# Side-chain replacements in an antibody Fv against a Mycoplasma EIIA protein

The target was the ascorbate-specific PTS system EIIA component from Mycoplasma: MLFKKELIDYIDKKVDSWEQGVEIASQLLIQNGYVDNSYPKEIIKITKQNGPYYIVAPKIALLHLTPKPEWKENVISLTVFKEPIIFKNESRYHVNFCLALLAKDNSSHIDILQKFALLFNNQEFIEQLEKIKNKKDLELVLEKYDK

The starting Fv, numbered sequentially along each chain, was: VH: EVQLVESGGGLVQPGGSLRLSCAASGFYFQIFDMNWVRQAPGKGLEWVGEIRNKRDKYTTHYAESVKGRFTISRDDSKNSLYLQMNSLKTEDTAVYYCARTASKLFYGLLERISGFPWGQGTTVTVSS VL: DIVMTQTPLSLSVTPGQPASISCKSSQSLVNDFGYTYFNWVLQKPGQSPQRLIYEASNRDSGVPDRFSGSGSGTDFTLKISRVEAEDVGVYYCMQNYELLTFGQGTKLEIK

Backbone model:
């Protein structure tokens, strides 16, 4: 099982900018006490300099930063956007499934990323995710597929 | 942790057949592509072929030197990779390695995090 | 098929001196998001191959920092700042952008 119930969310409103999208996708980590507002601010800074390096597949982003000494756990969250975050005009830069990863070091999070790849490689799971309408639907789909 | 263990090597006469196995452990086998690579005595590394993961429908590709004679298969439920070698020739004499490569579905993510593990190899000798 | 051309094919180096190995691919190994499917692999005598460098410039775990990789697109370089006796072996460049292909290998020896 990859996702805890308190680390998933569904966003029904259209975001005003990709910066807002990154801020919203970071809220689960912030609200649960894993990071502060510097996490999304640093991601936004790097994005302006280097582009959206965290897009890892069509519609899917995995927000992450180089580990910091104060980070003690490997944690992952999922924020689903009904209306995609648009990082650039081309469709390959549109993101509906925005994960945020907190890694305590450069190696110990590998199991989380393999579980991510196992789950998000499942075409049936992706098709069901695209049909959800609210957080309850997201919980039910994850209950079925995130084993 | 991550382990790949080849087996099934041995001495076989030209024209014979041999089946190699590779047992995998310590990772989610089904999300990775698998390869056979061989090394003839005193020679460099030669790619033999690949079998892709389930998402890519287990598609196989082969080096020209083995096409039509070798068949790669996998069983994700047993975390196992196989190489069926038919019509063996003396030039097929080599150490055979299995090696894991990352799926490209995630734009290089698995490349960055997964390493490039190789087995210890199993020796195939094709000789009269 | 992507051809990997490696130079030199042989190096003899005095201990403590630098070494440099070049590899050229027949096409770009970089995807649309900047991931480079280029690796350096070392096979020490009597051992299985092991990866040293992934994504052109990142050292694998346990690889000494005297090893550095550089390059992008089609031209890649491995440098060893101070060669040690334990660095003896055959160095292969390898791509996994499309299938899996190796350079011819560079045999590193101590003079």
């Amino acid at each position: 099982m990859l996702f805890k119930k308190e680390l998933i969310d569904y966003i029904d409103k259209k975001v005003d900018s990709w910066e807002q999208g990154v801020e919203i996708a970071s809220q689960l980590l912030i609200q649960n006490g894993y990071v502060d507002n510097s996490y999304p601010k640093e991601i936004i800074k790097i994005t302006k300099q280097n582009g959206p390096y965290y897009i890892v597949a069509p519609k899917i982003a995995l927000l992450h930063l180089t580990p910091k000494p104060e980070w003690k756990e490997n944690v992952i969250s999922l924020t689903v956007f009904k209306e995609p975050i648009i990082f650039k005009n081309e469709s390959r830069y549109h993101v509906n499934f925005c994960l945020a990863l907190l890694a305590k070091d450069n190696s110990s999070h590998i199991d989380i990323l393999q579980k991510f790849a196992l789950l998000f490689n499942n075409q049936e799971f992706i098709e069901q995710l695209e049909k959800i309408k609210n957080k309850k639907d997201l919980e039910l789909v994850l209950e079925k597929y995130d084993k | 942790e991550v382990q790949l263990v080849e087996s099934g090597g041995g001495l076989v006469q030209p024209g014979g057949s041999l089946r190699l196995s590779c047992a995998a452990s310590g990772f989610y086998f089904q999300i990775f592509d698998m390869n056979w690579v061989r090394q003839a005595p005193g020679k460099g590394l030669e790619w033999v072929g690949e079998i892709r993961n389930k998402r890519d429908k287990y598609t196989t590709h082969y080096a020209e030197s083995v096409k039509g004679r070798f068949t790669i298969s996998r069983d994700d439920s047993k975390n196992s990779l196989y190489l069926q070698m038919n019509s063996l020739k003396t030039e097929d004499t080599a150490v055979y390695y299995c090696a894991r490569t990352a799926s490209k579905l995630f734009y290089g993510l698995l490349e960055r995090i997964s390493g490039f593990p190789w087995g210890q190899g199993t020796t195939v000798t094709v000789s009269s | 098929d992507i051809v990997m051309t490696q130079t030199p094919l042989s190096l003899s180096v005095t201990p403590g001196q630098p070494a440099s190995i070049s590899c050229k691919s027949s096409q770009s190994l970089v995807n649309d998001f900047g991931y480079t499917y280029f690796n350096w692999v070392l096979q020490k005598p009597g051992q299985s191959p092991q990866r040293l460098i992934y994504e052109a410039s990142n050292r694998d775990s346990g690889v000494p920092d005297r090893f550095s990789g550089s390059g992008s697109g089609t031209d890649f370089t491995l440098k060893i700042s101070r060669v040690e006796a334990e660095d003896v072996g055959v160095y292969y460049c390898m791509q996994n952008y499309e299938l899996l292909t190796f350079g011819q290998g560079t045999k590193l020896e101590i003079k």

All structures and outcomes here were predicted by computation, with no affinity measurements behind them.

1. The first variant combined heavy F106Y and L109Y in CDR-H3. Heavy F106 had rested against target F116, A117 and F120, and heavy L109 against target L62 and F116. The pair was predicted to be harmless but no improvement, so the starting design remained the incumbent, the best so far. Heavy Y106 lost target F120 but hydrogen-bonded to N121 and the A117 backbone, while heavy Y109 touched target V56, L62, H64 and L113. The new interactions may only have repaid the cost of burying hydroxyl groups on a largely nonpolar surface.

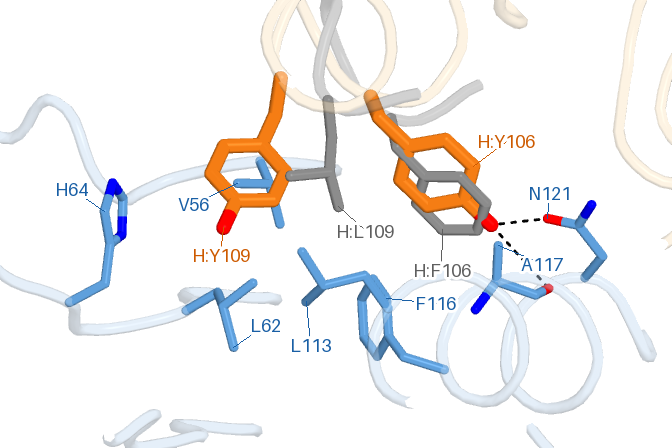
Heavy F106Y and L109Y are shown with old side chains in gray, new ones in orange and target residues, including L62, F116, A117 and N121, in blue. Dashes in these pictures mark polar contacts in a single prediction; the text counts only contacts that most of the models share.

2. Heavy F116P in CDR-H3 was paired with light F33M in CDR-L1. Heavy F116 had no stable contact with the target, whereas light F33 lay against target I55, R92 and Y93. This variant outperformed the start in silico and became the incumbent. Light M33 kept the same partners, and heavy P116 stayed out of contact. Elsewhere, heavy R55 gained target Q123 and heavy F32 lost target Q114. Flexible methionine may have fitted better, or proline may have steadied the base of CDR-H3, but their effects could not be separated.

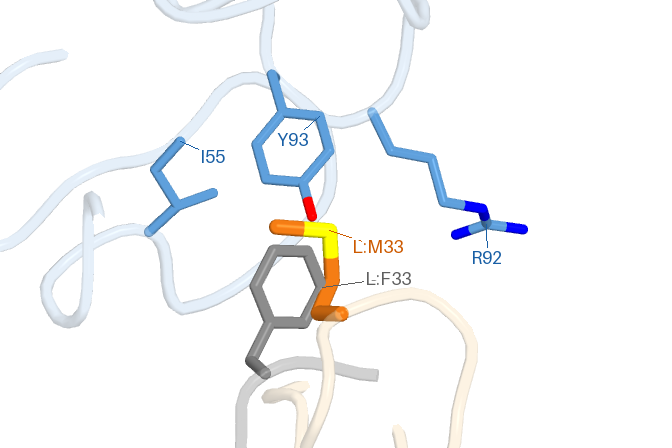
Light F33M is shown beside target I55, R92 and Y93.

3. Next came heavy I31L in CDR-H1 and heavy R55I in CDR-H2. Heavy I31 had touched the target helix at Q114, A117 and L118, while heavy R55 met target N121 and Q123 and hydrogen-bonded to the N121 backbone. The replacements were expected to reduce affinity sharply and were discarded. The variant could not be placed reliably on the target, so its contacts were unknown. Isoleucine cannot supply arginine's side-chain hydrogen bond, and leucine's different branching may have suited the helix poorly; either could have contributed.

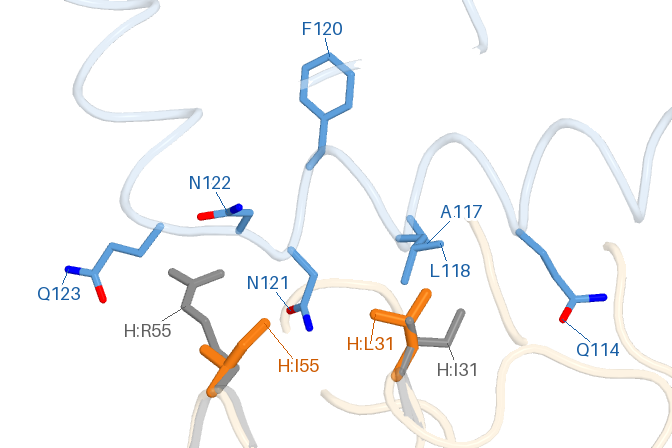
Heavy R55I and I31L, laid onto the earlier design's pose, are shown near target Q114, A117, L118, N121 and Q123.

4. Light M33D put a short, acidic side chain where methionine had contacted target I55, R92 and Y93. Predicted affinity was about unchanged, and the incumbent stayed. Light D33 only grazed target R92. Heavy F106 shifted from target A117 toward V56, A57 and I60, and heavy Y107 lost target I55 and its backbone hydrogen bond with V56. That rearrangement, or attraction between aspartate and target R92, may have offset the lost packing.

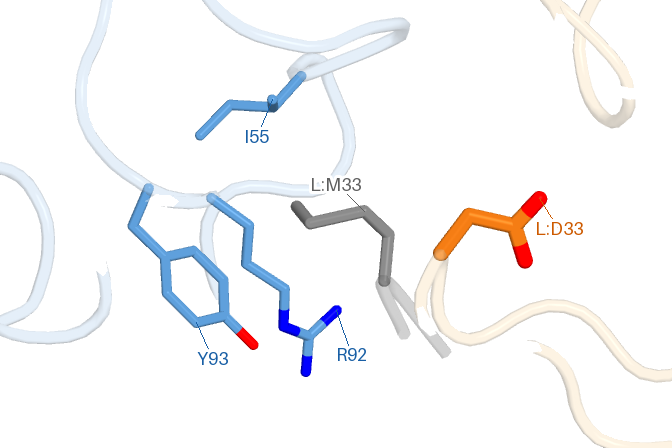
Light M33D is shown with target I55, R92 and Y93.

5. Heavy S103P and G108R changed two CDR-H3 residues that had no lasting contact with the target. Together they were predicted to be helpful, and both were carried forward. Neither new residue made a steady contact in this model. However, heavy F106 added target V56, A57 and I60, while heavy Y107 let go of target I55 and V56. Adding proline and removing glycine both restrict a backbone, so the pair may have favored a loop shape that seated heavy F106 more fully.

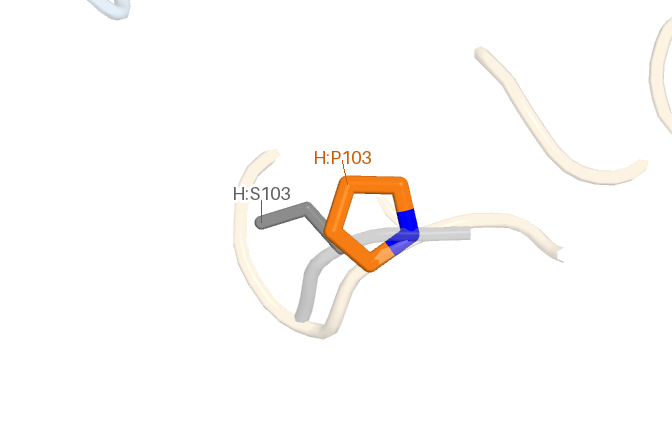
Heavy S103P is shown, with no target residue close enough to be drawn.

6. Heavy L109V shortened a CDR-H3 side chain that by then touched target L113 and F116. The replacement was expected to enhance affinity, and this variant became the incumbent. Valine kept both partners and added target V56, while light D32 gained packing and a backbone hydrogen bond with target R92. The compact, beta-branched residue probably let the loop settle more snugly onto this hydrophobic patch, illustrating how a smaller side chain can gain contacts.

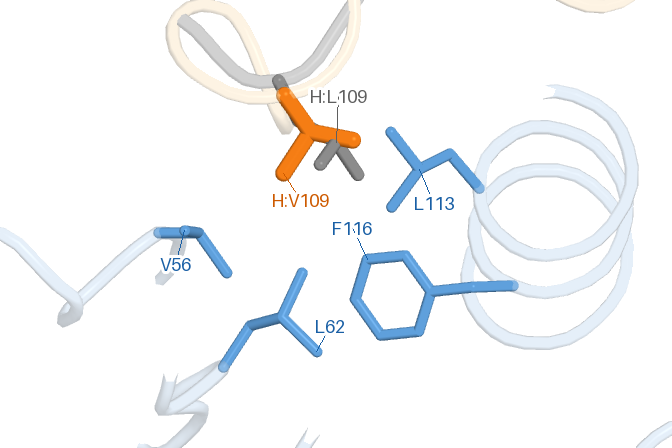
Heavy L109V is shown among target V56, L62, L113 and F116.

7. Light D32W introduced a large aromatic ring in CDR-L1, where aspartate had lain against target R92 and shared a backbone hydrogen bond with it. The variant underperformed the incumbent in silico and was dropped. Tryptophan touched target P58 and R92, but the hydrogen bond disappeared and light M33 lost target Y93. The added surface apparently did not compensate for disturbing a neighbor and removing a negative charge beside arginine.

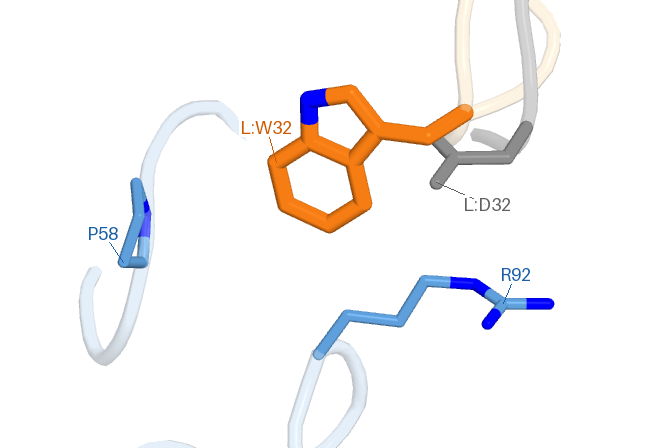
Light D32W is shown next to target P58 and R92.

8. Heavy V109L restored the earlier leucine, together with heavy R112S, also in CDR-H3. Valine had contacted target V56, L113 and F116, whereas arginine only brushed target H109. The combination was predicted to be harmful and was not kept. Leucine lacked the contact with target V56, and serine found no stable partner. Although heavy L105 gained target N121, light D32 lost its packing against target R92 and light M33 lost target I55 and Y93. Given variant 6, leucine was the likelier cause.

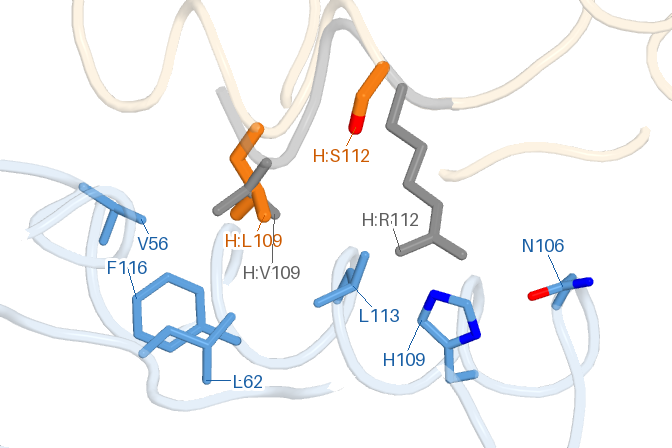
Heavy V109L and R112S are shown with target V56, H109, L113 and F116.

9. Heavy Y28P in CDR-H1 was combined with heavy L110F in CDR-H3. Heavy Y28 had lain along target Q114, K115 and L118, with a hydrogen bond to D111 and a backbone hydrogen bond to Q114. Heavy L110 had touched target A117. In silico, this variant underperformed by a wide margin, and the incumbent stood. Proline retained only packing against target Q114, while phenylalanine still reached only A117. Heavy R55, F106 and I113 lost target Q123, A117 and Q114, respectively. Proline's lack of a backbone NH and crowding by phenylalanine were both plausible causes.

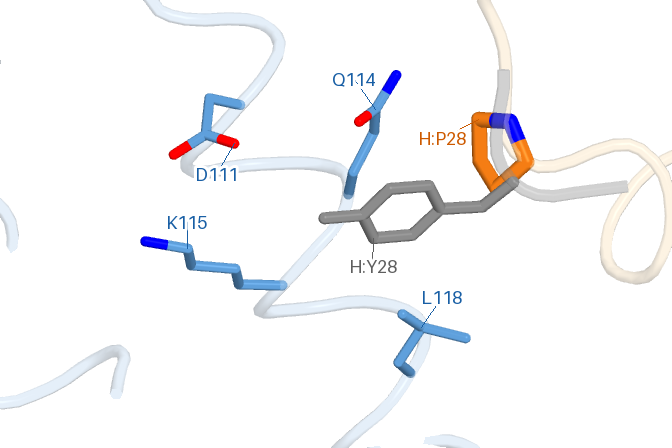
Heavy Y28P is shown beside target D111, Q114, K115 and L118.

10. Heavy R112S was then tried alone, removing the arginine that skimmed target H109. It was predicted to be harmless, without displacing the incumbent. Serine made only a glancing contact with target L113. This suggested a peripheral position and strengthened the case that leucine had caused the decline in variant 8.

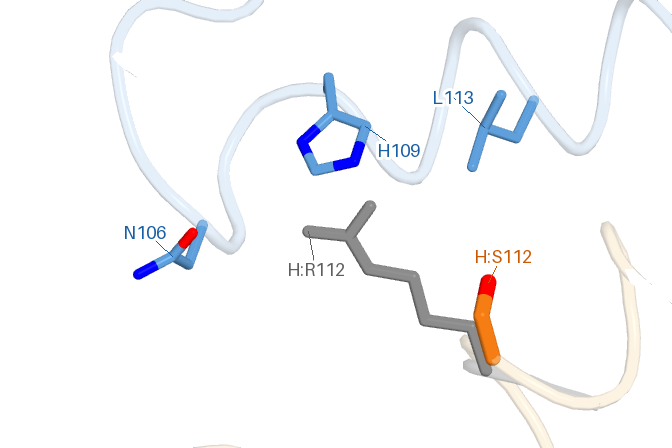
Heavy R112S is shown near target N106, H109 and L113.

11. Heavy R108L was paired with light Y35M in CDR-L1. In the incumbent's model, both original residues hydrogen-bonded to the backbone of a target loop, heavy R108 at Y53 and light Y35 at I55. The pair was expected to reduce affinity and was set aside. Both bonds vanished, leaving leucine in faint contact with target Y53, I55 and V56, and methionine with I55. Heavy R55 also lost target Q123. Nonpolar side chains were probably poor partners for this exposed backbone, though the variant could not show which replacement mattered.

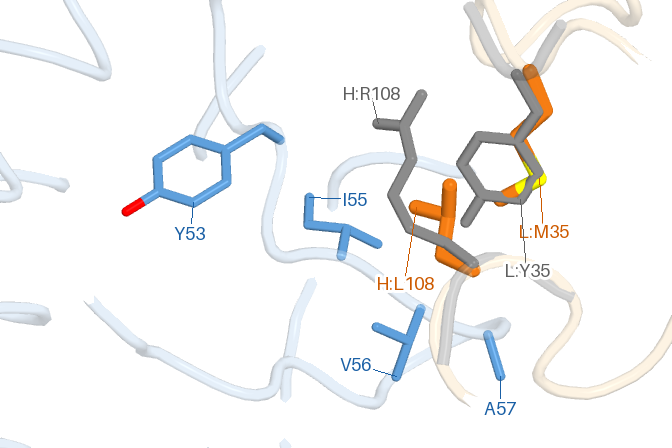
Light Y35M and heavy R108L are shown with target Y53, I55, V56 and A57.

12. Heavy Y28T replaced the tyrosine that bonded to target D111 and Q114 and rested on Q114, K115 and L118. The variant ran about level with the incumbent in silico and was not adopted. Threonine kept only the packing and backbone hydrogen bond with target Q114. The ring's other contacts therefore seemed dispensable. The backbone bond, absent with proline, may have mattered more, although proline was never tested alone.

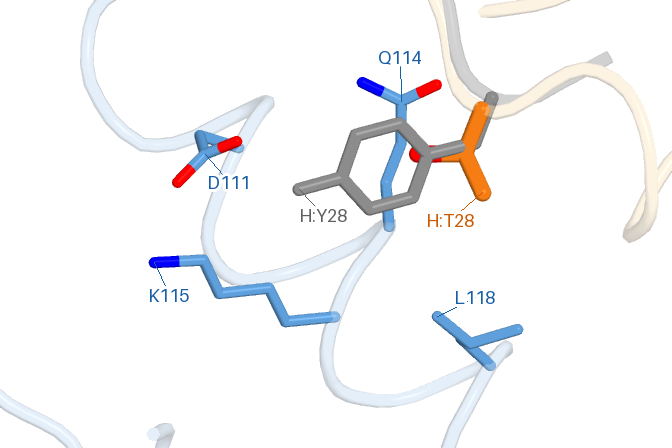
Heavy Y28T is shown alongside target D111, Q114, K115 and L118.

13. Light Y35M, on its own, removed the tyrosine that hydrogen-bonded to the backbone of target I55. Little change in affinity was expected, and the incumbent was retained. Methionine only just reached target I55, so the lost bond appeared to contribute little. That pointed to heavy R108L as the main liability in variant 11, unless the two losses mattered only in combination.

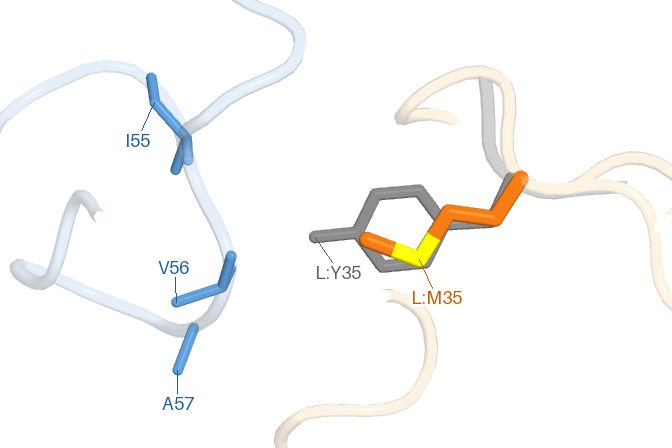
Light Y35M is shown next to target I55, V56 and A57.

14. Light M33G deleted the side chain that lay against target I55, R92 and Y93. This replacement was predicted to be harmful and was rejected. Glycine kept only a marginal contact with target R92. Lost packing alone did not explain the result, because aspartate had given up the same contacts in an earlier incumbent without penalty. Glycine offered no compensating charge and may also have loosened CDR-L1.

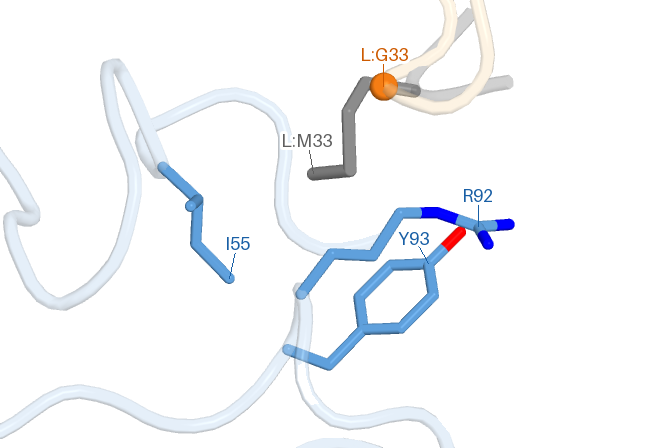
Light M33G is shown with target I55, R92 and Y93.

15. Heavy V109W and L110F placed aromatic rings at adjacent CDR-H3 positions. Valine had sat against target V56, L113 and F116, and leucine against A117. The variant was expected to reduce affinity greatly and was not pursued. Tryptophan kept target L113 but traded V56 and F116 for L62, H64 and L101, while phenylalanine stayed on A117. Heavy L105 and F106 gained interactions, but heavy I113 lost target Q114 and light M33 lost target Y93. The added bulk probably shifted the loop. Heavy L110F had also been part of the steep decline in variant 9, making it a suspect, though it was never isolated.

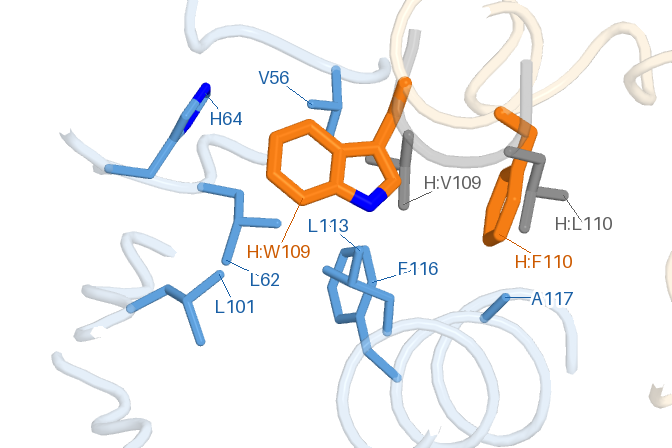
Heavy V109W and L110F are shown among target V56, L62, H64, L101, L113, F116 and A117.

16. Heavy R112T substituted a small, branched polar residue for the arginine at the edge of target H109. The prediction was that it would be harmless, and the incumbent held. Like serine before it, threonine lightly touched target L113, suggesting that neither length nor positive charge was needed here.

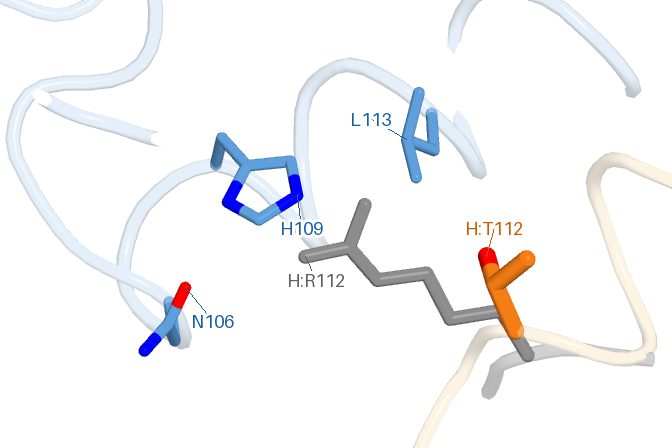
Heavy R112T is shown near target N106, H109 and L113.

17. Heavy R108F put an aromatic ring in place of the arginine that bonded to the backbone of target Y53. It underperformed in silico, so arginine was kept. Phenylalanine merely grazed target H64, and light D32 lost both its packing and its backbone hydrogen bond with target R92. Together with variant 11, this suggested that a long hydrogen-bond donor suited the position better than a hydrophobic group.

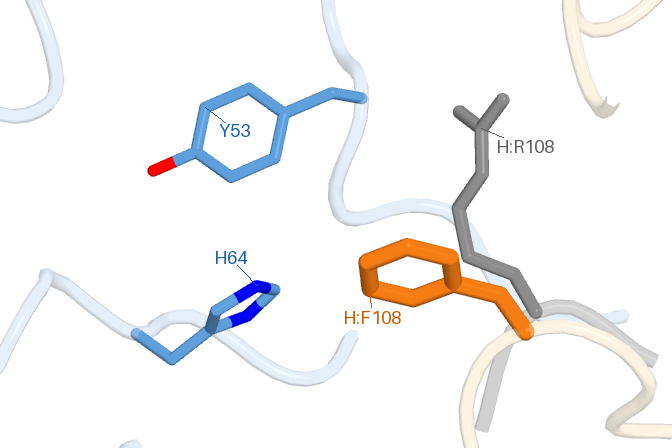
Heavy R108F is shown with target Y53 and H64.

The best design overall was variant 6, carrying heavy S103P, G108R, L109V and F116P with light F33M. It far outperformed the start in silico, and its interface was modelled with confidence.

Its sequence was: VH: EVQLVESGGGLVQPGGSLRLSCAASGFYFQIFDMNWVRQAPGKGLEWVGEIRNKRDKYTTHYAESVKGRFTISRDDSKNSLYLQMNSLKTEDTAVYYCARTAPKLFYRVLERISGPPWGQGTTVTVSS VL: DIVMTQTPLSLSVTPGQPASISCKSSQSLVNDMGYTYFNWVLQKPGQSPQRLIYEASNRDSGVPDRFSGSGSGTDFTLKISRVEAEDVGVYYCMQNYELLTFGQGTKLEIK

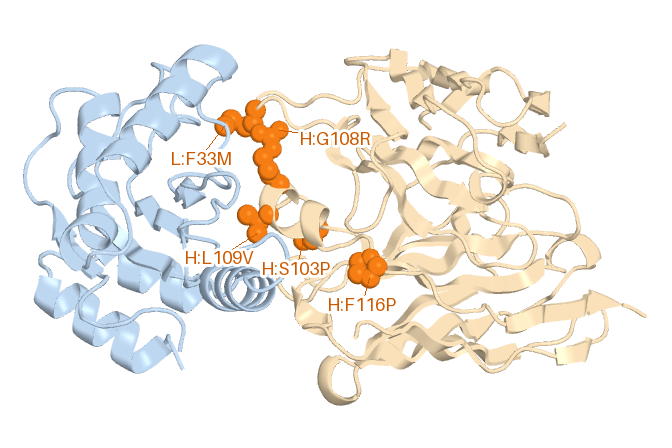
The whole final complex is shown with the target in pale blue, the binder in pale orange and side chains that differ from the start as orange spheres.

Against this target, the predictions favored a hydrophobic CDR-H3 center in which fit counted for more than size. Phenylalanine at heavy 106 spanned target V56, A57 and I60 and the helical face around F116 and F120. Compact valine was the best residue tried at heavy 109, and leucine at heavy 110 covered target A117. Prolines at heavy 103 and 116 accompanied gains, possibly by shaping the loop, although neither was tested alone.

Around that center, the predictions favored arginine at heavy 108 for the target Y53 backbone, aspartate at light 32 beside target R92, and methionine at light 33, where aspartate was also tolerated. Branched, nonpolar heavy I31 and hydrogen-bonding heavy R55 were best left in place, on the evidence of one joint replacement. There was more freedom at heavy 28, which accepted threonine, at heavy 112, which accepted serine or threonine, and at light 35, which accepted methionine. The models argued against hydrophobic residues at heavy 108, tryptophan at light 32, glycine at light 33, and phenylalanine at heavy 110 combined with either proline at heavy 28 or tryptophan at heavy 109.